Side-chain changes in a minibinder against a bdelloid VWFA domain-containing protein

Target, a VWFA domain-containing protein from Bdelloidea: MTTSIDIAVCLDRSSSIAFYFKQIRLSLRSILNRALSCHQSDVRMALIEFQSHSHHWRTNIHPFTSSGDEFHEWIDAIEIENGNFNENKGIVDALGATLTLDWRPNVSHTYLYF

Starting binder, 77 residues: MTLEEIKEAFAAGSKILSVEKRIDEDGTKRIRIVIPDENGKELTIHMTEFKKNGRIIIIISPDSDPFDYFKNFRFRR

This is the structural model for those sequences.
């Protein structure tokens, strides 16, 4: 029996993430490879990049895909930017962006509240 | 594929300094992972699996612990 699994990764791409980025890429590749080899689950992954609001912040939304090659391309294309950020606002917008994704496992009722 | 398997897969690419797990009253599962950079600075990873299994959000941010902010960002519908 195959279970639908949708994974959204919200990634802060400020300059301070640069020191972790090799590890993060390896870890995300590991998750994806595990998902593609999992016969019990139909896994899709989405990527939402965000940065702080002090730079007129924008989310970069990569919708759900089951293509390993596509997800790898998104990770490889991430550009690290200098950021002054309001730490609470960037992640709020990123979480809001997850609500716009085409989530499959049904009719989960989700609200962000503050 | 479970949130624990995802955490284990994440650990294959990153050294894990600490892991904190909890289950909210509504059944939402949360895992907080801390990883180091090459200089010993720490990054927090938050993984949340919503109560209807199969919807997972992973937060990767270098800032203060977003786990406290998640107390105010509960996903409910």
């Amino acid at each position: 029996m195959t279970t639908s699994i949708d994974i959204a990764v919200c990634l802060d791409r400020s300059s301070s993430i640069a020191f972790y980025f090799k590890q993060i890429r390896l870890s995300l590749r590991s998750i994806l490879n595990r998902a593609l080899s999992c016969h019990q689950s139909d896994v899709r992954m989405a990527l939402i990049e965000f940065q702080s609001h002090s730079h007129h912040w924008r989310t970069n939304i990569h919708p759900f895909t089951s293509s390993g090659d596509e997800f790898h391309e998104w990770i490889d294309a991430i550009e690290i930017e200098n950021g002054n950020f309001n730490e609470n606002k960037g992640i709020v917008d990123a979480l809001g962006a997850t609500l716009t994704l085409d989530w499959r496992p049904n009719v989960s009722h989700t609200y962000l509240y503050f | 594929m479970t949130l624990e398997e995802i955490k284990e897969a994440f650990a294959a690419g990153s050294k894990i300094l600490s892991v904190e797990k909890r289950i909210d009253e509504d059944g939402t599962k949360r895992i907080r992972i801390v990883i180091p950079d090459e200089n010993g600075k720490e990054l927090t990873i938050h993984m949340t699996e919503f109560k209807k299994n199969g919807r997972i959000i992973i937060i990767i941010s270098p800032d203060s612990d977003p786990f406290d902010y998640f107390k105010n960002f509960r996903f409910r519908r």

The site had three parts. The binder's fourth strand paired with the target strand from Asp6 to Asp12. On one side, the binder's first helix and middle strands covered a helical stretch of the target from Tyr20 to Ala35. On the other, its second helix and tail lay near target Ile91 and Leu95. All structures and outcomes here were computed, not measured. Each variant was made from the best design so far, called the reference, and carried several changes, so the reasons offered are inferences.

Phe70Met/Arg76Pro/Arg77Asn altered the binder's second helix and tail, where Phe70 touched target Leu95, Arg76 grazed His109 to Tyr111, and Arg77 lay against Tyr111. The variant showed better predicted binding and became the reference. Met70 kept Leu95, Pro76 brushed target Leu99, and Asn77 made no lasting contact. Binder Ile57 also gained Leu95. Shedding two charged side chains may have helped the tail settle beside this hydrophobic patch.

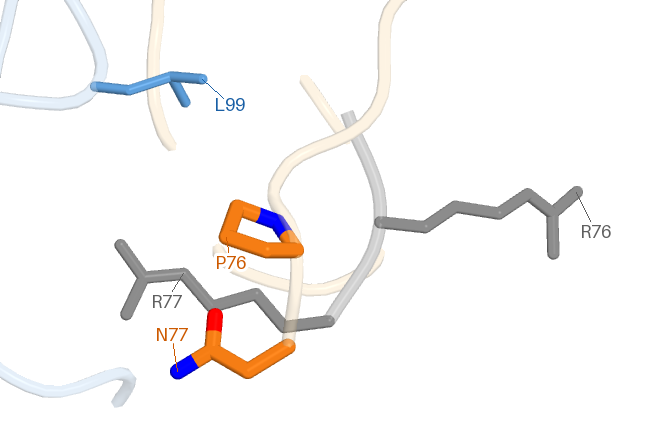
Arg76Pro and Arg77Asn near target Leu99, with the old binder overlaid on the new pose, old side chains gray, new ones orange and target residues blue. Dashes in these pictures mark polar contacts in a single prediction; the text follows the consensus of the predictions, so the two can differ.

Ile56Phe/Ile60His/Tyr69Trp reached into the paired strand. Ile56 made backbone bonds with target Asp6 and Ala8. Ile60 did likewise with Cys10 and Asp12 while touching Leu11 and Ile24, and Tyr69 rested on target Ile91 and Val92. Swapping these in gave a far weaker predicted binder. The pose moved, Phe56 ended up on target Leu95 and Tyr111, and His60 lost contact. Rings probably fitted poorly where strand-favoring isoleucines had been.

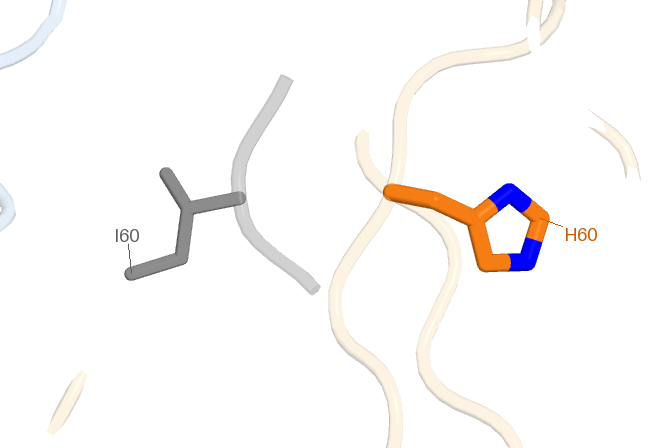
Ile60His, with the old binder overlaid on the new pose and no target residue near enough to draw.

Ala9Phe/Ile35Met/Ile60Phe replaced an alanine against target Ile31, an isoleucine against Tyr20, and the strand residue over Leu11 and Ile24. Built from the reference, it was by far the weaker binder in the model. Yet Phe60 kept the backbone pairing and added target Val9 and Leu28, while Met35 retained Tyr20. Phe9 lay on target Ser27 and Ser30 instead of Ile31. Crowding is possible, but the contacts did not explain so large a drop.

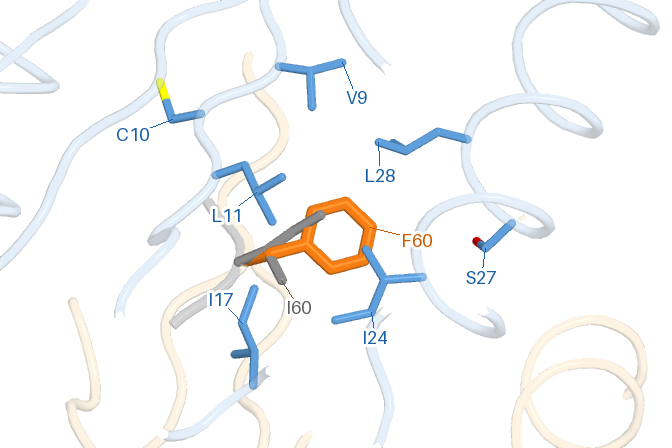
Ile60Phe among target Val9, Leu11, Ile24 and Leu28.

Asn53His/Ile60Gln/Phe73Leu changed the residues touching target Asn106, Leu11 and Ile24, and Leu95 and Leu99, respectively. The predicted effect was much weaker binding. No reliable pose emerged, so there were no new contacts to read. A polar amide at 60, facing hydrophobic side chains, was a plausible cause, as was losing the ring at 73.

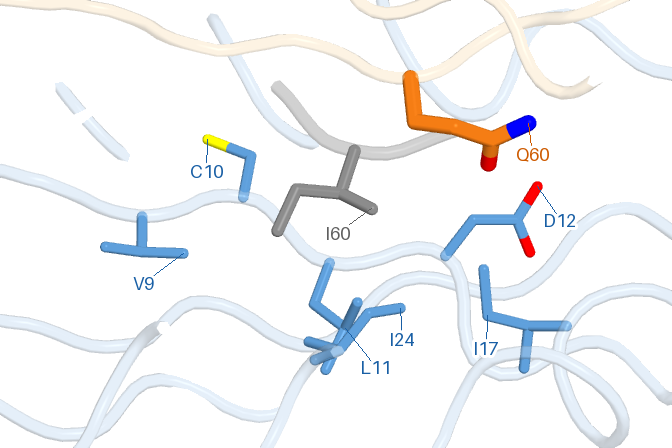
Ile60Gln overlaid on the earlier pose, near target Val9, Leu11 and Ile24.

Lys41Ala/Leu43Pro/Pro66Phe involved two residues whose backbones bonded to target Tyr20, with Leu43 also covering Ile17 and Ile24. Pro66 only skimmed target Ile91. Under these changes, the interface was predicted to become far weaker, and the binder could not be placed with confidence. Proline lacks a backbone NH and disrupts strands, which made position 43 the natural suspect.

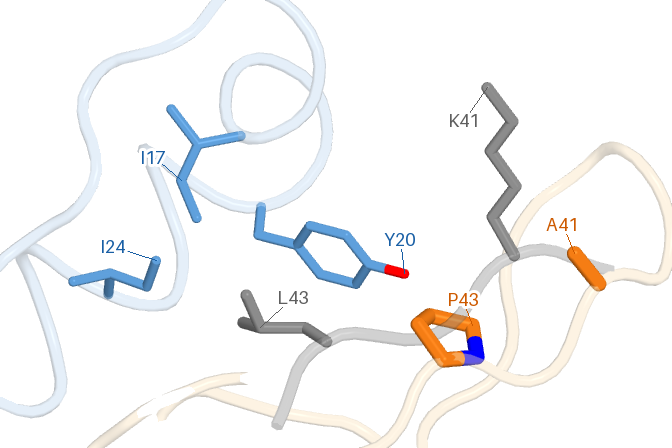
Leu43Pro and Lys41Ala overlaid on the earlier pose, near target Ile17, Tyr20 and Ile24.

Phe10Asn/Arg55Glu/Phe75His affected both flanks. Phe10 sat on target Ser27 and Ile31, Arg55 on Trp103 with a hydrogen bond to the Arg104 backbone, and Phe75 on Leu99 and Trp103. Computationally, it bound very unfavorably compared with the reference, with no dependable pose. Two hydrophobic rings had become polar, and glutamate could not donate arginine's hydrogen bond and may have been repelled by target Asp6.

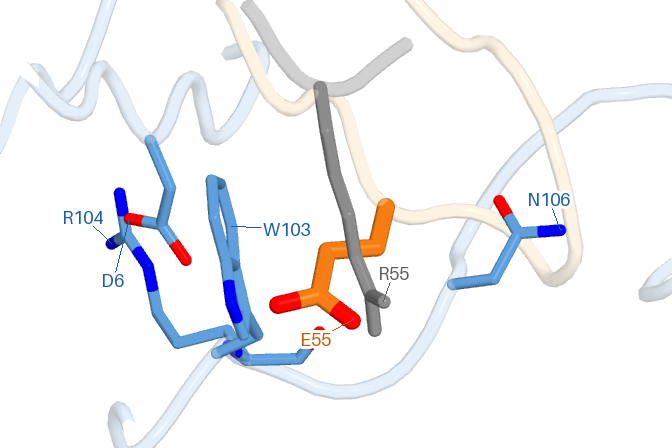
Arg55Glu overlaid on the earlier pose, near target Asp6, Trp103 and Arg104.

In Glu5Gln/Gly13Glu/Ile58Val, Glu5 had a backbone bond to target Arg34, Gly13 hardly reached Gln23, and Ile58 paired with Ala8 and Cys10 while touching Ile7 and Val9. The variant showed better predicted binding and became the reference. Gln5 only grazed Arg34, and Val58 kept the pairing and Val9. Glu13 lay along target Gln23, Leu26 and Ser27, and binder Phe10 gained Ile24. Replacing glycine plausibly filled a gap and steadied the helix, although that change was never tested alone.

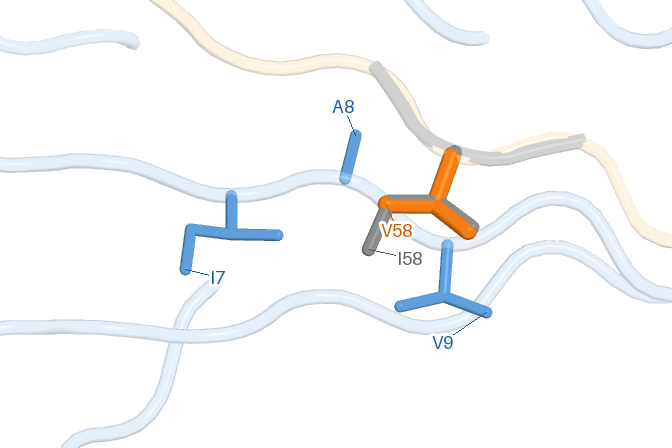
Ile58Val beside target Ile7, Ala8 and Val9.

Gln5Asp/Asn72Arg/Phe73Tyr changed a residue glancing off target Arg34, one with no consistent partner, and the ring on Leu95 and Leu99. With these swapped in, the binder ended up weaker in the prediction. Asp5 formed no salt bridge, Arg72 just reached Leu95, and Tyr73 lost Leu99. The added hydroxyl may have been unwelcome among leucines.

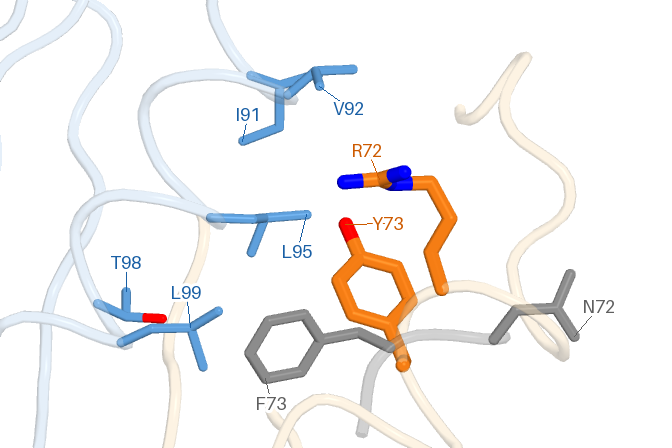
Phe73Tyr and Asn72Arg near target Val92, Leu95 and Leu99.

Lys52Pro/Val58Thr/Ile59Ser replaced a loop lysine barely reaching target Asn106 and two strand residues touching Val9 and Leu95. Made from the reference, it was predicted to be much the weaker binder. The pose changed, with Thr58 on target Leu112 and binder Ile60 pairing with Tyr113. Two hydroxyls in a hydrophobic strand likely made the original pairing less attractive.

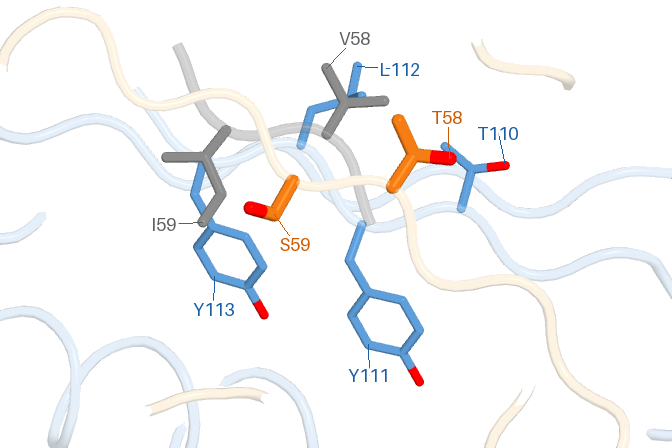
Val58Thr and Ile59Ser near target Thr110 to Tyr113, with the old binder overlaid on the new pose.

In Glu8Asp/Phe10Met/Met70Lys, Glu8 grazed target Arg34, Phe10 spanned Ile24, Ser27 and Ile31, and Met70 touched Leu95. The expected effect was a large loss of binding strength. Met10 no longer reached Ile24, Lys70 left Leu95, and binder Ala9 moved its backbone bond from target Ser27 to Ser30. Thinner hydrophobic cover on both flanks could account for this.

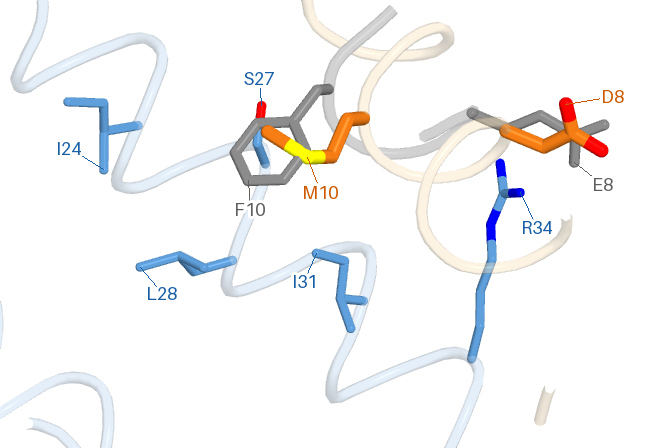
Phe10Met and Glu8Asp near target Ile24, Ser27, Ile31 and Arg34.

Ile57Val/Tyr69Phe/Phe75Tyr worked on a single flank. Ile57 touched target Leu95, Thr98 and Trp103, Tyr69 bonded to the Asn88 backbone, and Phe75 covered Leu99 and Trp103. Under these changes, the modelled interface became weaker. Val57 kept only Trp103, Phe69 lost its hydrogen bond but gained Leu95, and Tyr75 traded Trp103 for a bond to Thr98. That bond apparently did not repay the losses.

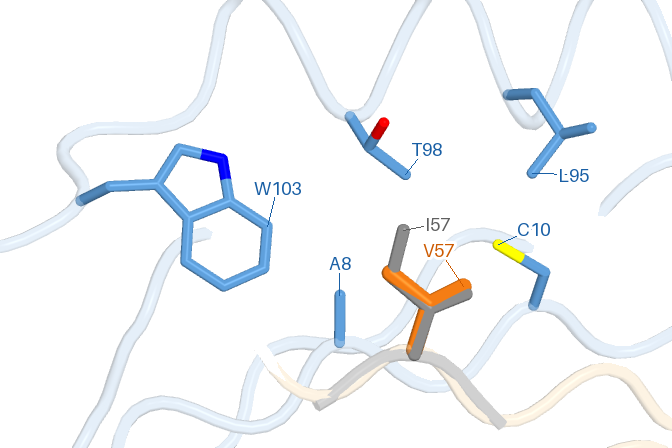
Ile57Val near target Leu95, Thr98 and Trp103.

Met1Phe/Lys41Thr/Ile60Arg replaced the methionine on target Ile31, Arg34 and Ala35, the lysine bonded to Tyr20, and the isoleucine on Leu11 and Ile24. In the calculation, it compared very unfavorably with the reference. Phe1 stayed on Ile31 and Ala35, but Thr41 lost contact and the binder shifted, pairing Arg60 with target Tyr113. A long, charged side chain probably could not occupy the hydrophobic spot at 60.

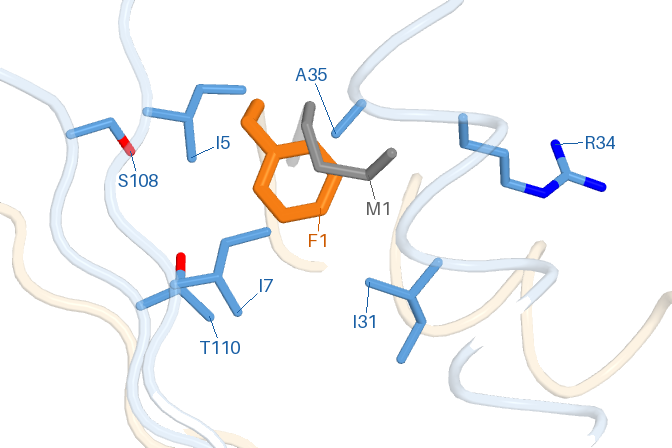
Met1Phe among target Ile5, Ile31 and Ala35.

In Glu13Gln/Leu43Ile/Asn77Gly, Glu13 lay on target Gln23, Leu26 and Ser27, Leu43 covered Ile17, Tyr20 and Ile24, and Asn77 was free. The variant showed poorer predicted binding. Gln13 kept the same partners, whereas Ile43 lost Ile24 and its backbone bond to Tyr20. This suggested that leucine's shape mattered, though the lost charge at 13 could also have contributed.

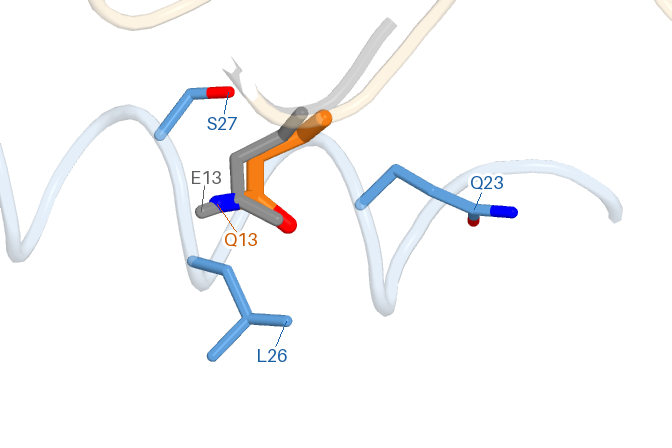
Glu13Gln beside target Gln23, Leu26 and Ser27.

Met1His/Glu42Gln/Asp63Gln changed the methionine on target Ile31, Arg34 and Ala35, a glutamate skimming Tyr20, and an aspartate bonded to Ser16 but close to the like-charged Asp12. Swapping them in left predicted binding about level with the reference, which was kept. His1 gave up methionine's contacts, and Gln63 bonded to target Ser14. Either those contacts mattered little or relief of charge repulsion offset their loss.

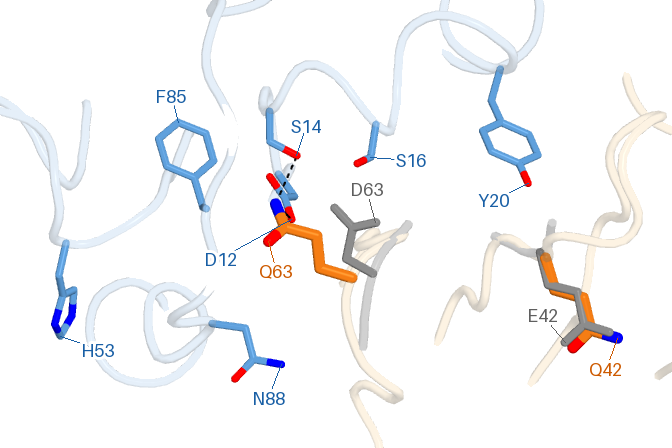
Asp63Gln and Glu42Gln near target Asp12, Ser14, Ser16 and Tyr20.

Lys41Tyr/Ile57Asp/Ile59Met replaced the lysine bonded to target Tyr20 and both strand isoleucines touching Leu95, of which Ile57 also met Thr98 and Trp103. Built on the reference, it was the far weaker binder by prediction. The binder repositioned, leaving Tyr41 without a partner, Asp57 grazing target Tyr111 and Met59 on Tyr113. The cost of burying aspartate in a hydrophobic patch was the likeliest reason.

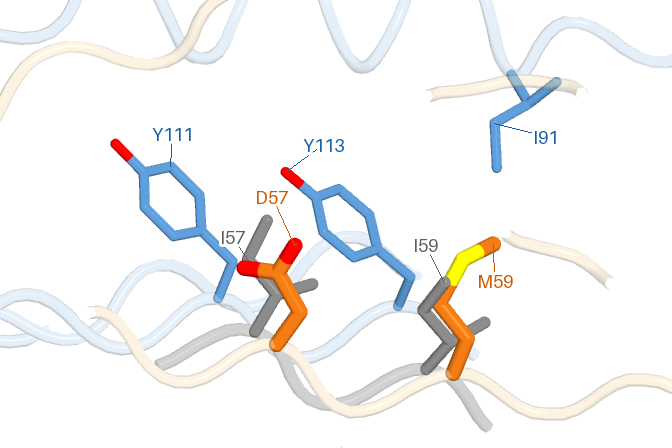
Ile57Asp and Ile59Met near target Ile91, Tyr111 and Tyr113, with the old binder overlaid on the new pose.

In Ile59Val/Ile60Thr/Pro62Ser, the old residues touched target Leu95, then Leu11 and Ile24, then Asp12, Ser16 and Ile17. The computed effect was weaker binding. Val59 moved to target Cys10, Thr60 kept Leu11 and the Cys10 pairing but lost Ile24, and Ser62 bonded to Ser16. Threonine's branching may have preserved the strand while offering too little hydrophobic surface.

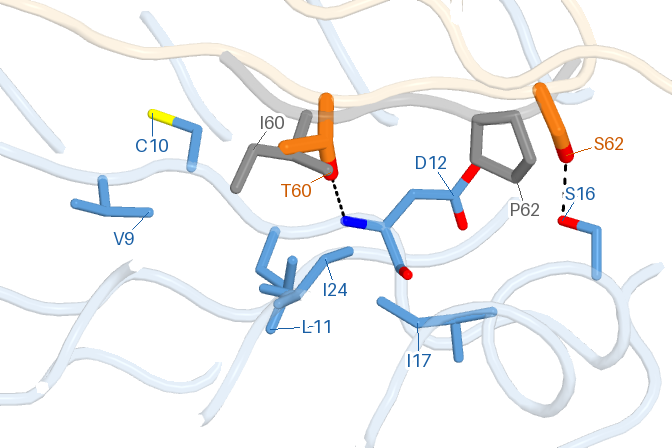
Ile60Thr and Pro62Ser near target Leu11, Ser16, Ile17 and Ile24.

Ile60Leu/Pro62Ser/Pro66Thr again replaced the isoleucine on target Leu11 and Ile24 and the proline on Asp12, Ser16 and Ile17, along with the proline skimming Ile91. Under these changes, the interface was expected to weaken. Leu60 kept both backbone pairings and Ile24 but lost Leu11, and Ser62 only brushed Asp12. Both variants with Pro62Ser lost ground, so the proline's packing may have mattered as much as the shape at 60.

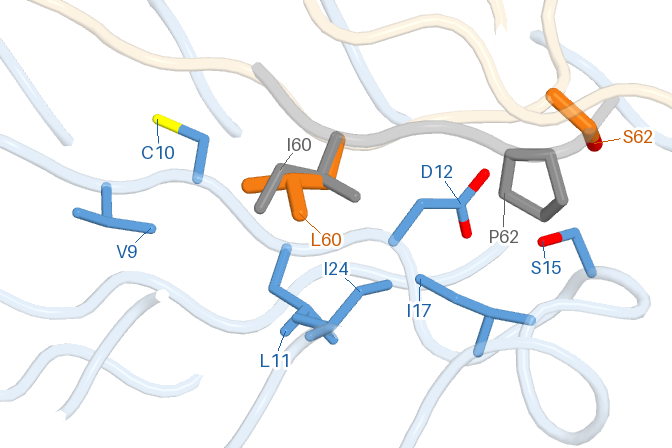
Ile60Leu and Pro62Ser near target Leu11, Asp12, Ile17 and Ile24.

In Gln5Asp/Ile59Val/Asp63Asn, Gln5 grazed target Arg34, Ile59 touched Leu95, and Asp63 bonded to Ser16 beside Asp12. Computationally, it bound comparably to the reference, which stayed. Val59 again met target Cys10, and Asn63 bonded to Asp12, Ser14, Ser16 and Asn86 without a net gain. Unless those bonds masked a cost, Gln5Asp and Ile59Val were tolerated, which pointed to their companions in the earlier losses.

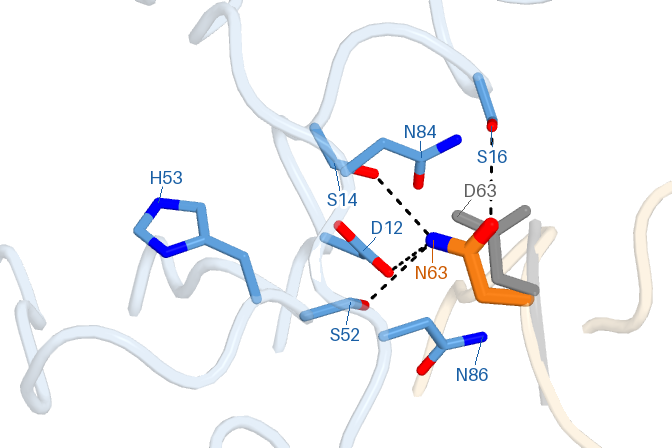
Asp63Asn among target Asp12, Ser14, Ser16 and Asn86.

Asp37Phe/Ile45Thr/Ser64Ile replaced an aspartate on target Phe19 and Tyr20 and two residues only just reaching Ile24 and Ile91. The variant showed poorer predicted binding. Phe37 added target Gln23 and Ile64 packed against Ser52 and Ile91, but Thr45 lost contact. Binder Glu13 lost Gln23 and Phe10 lost Ile24, so the new bulk may have displaced the first helix.

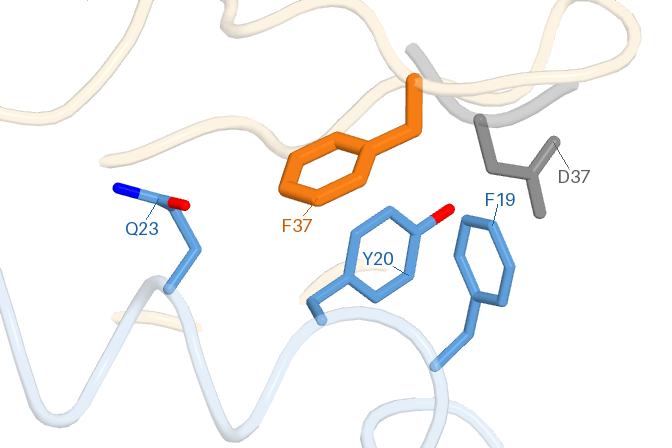
Asp37Phe against target Phe19, Tyr20 and Gln23.

The best design overall carried Glu5Gln/Gly13Glu/Ile58Val/Phe70Met/Arg76Pro/Arg77Asn. It was predicted to bind better than the start, with a confidently modelled interface.

Final binder: MTLEQIKEAFAAESKILSVEKRIDEDGTKRIRIVIPDENGKELTIHMTEFKKNGRIIVIISPDSDPFDYMKNFRFPN

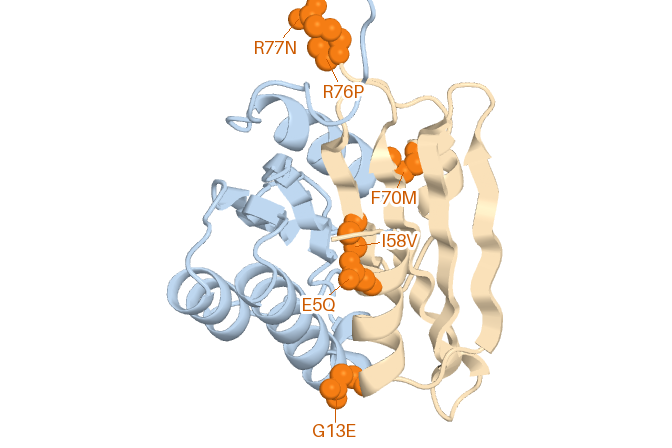
The whole final complex, with the target pale blue, the binder pale orange and side chains that differ from the start as orange spheres.

The predictions favored a binder strand paired with target Asp6 to Asp12, with branched hydrophobic side chains at binder positions 56 to 60. Isoleucine fared best at 60, over target Leu11 and Ile24, with Pro62 just beyond. Valine was acceptable at 58 and apparently at 59. Every variant with a polar, charged or aromatic residue in that strand segment lost ground, though always alongside other changes.

On one flank, the model favored binder Phe10 against target Ile24 and Ile31, Leu43 against Ile17 and Tyr20, and a long side chain such as Glu13 along Gln23 to Ser27. On the other, it favored hydrophobic cover of target Leu95, Leu99 and Trp103 by binder Ile57, Met70, Phe73 and Phe75, edged by hydrogen bonds from Arg55 and Tyr69. Binder positions 1, 5 and 63 looked permissive. The predictions argued against proline at 43, polar replacements on either hydrophobic flank, and bulk added merely to gain contacts.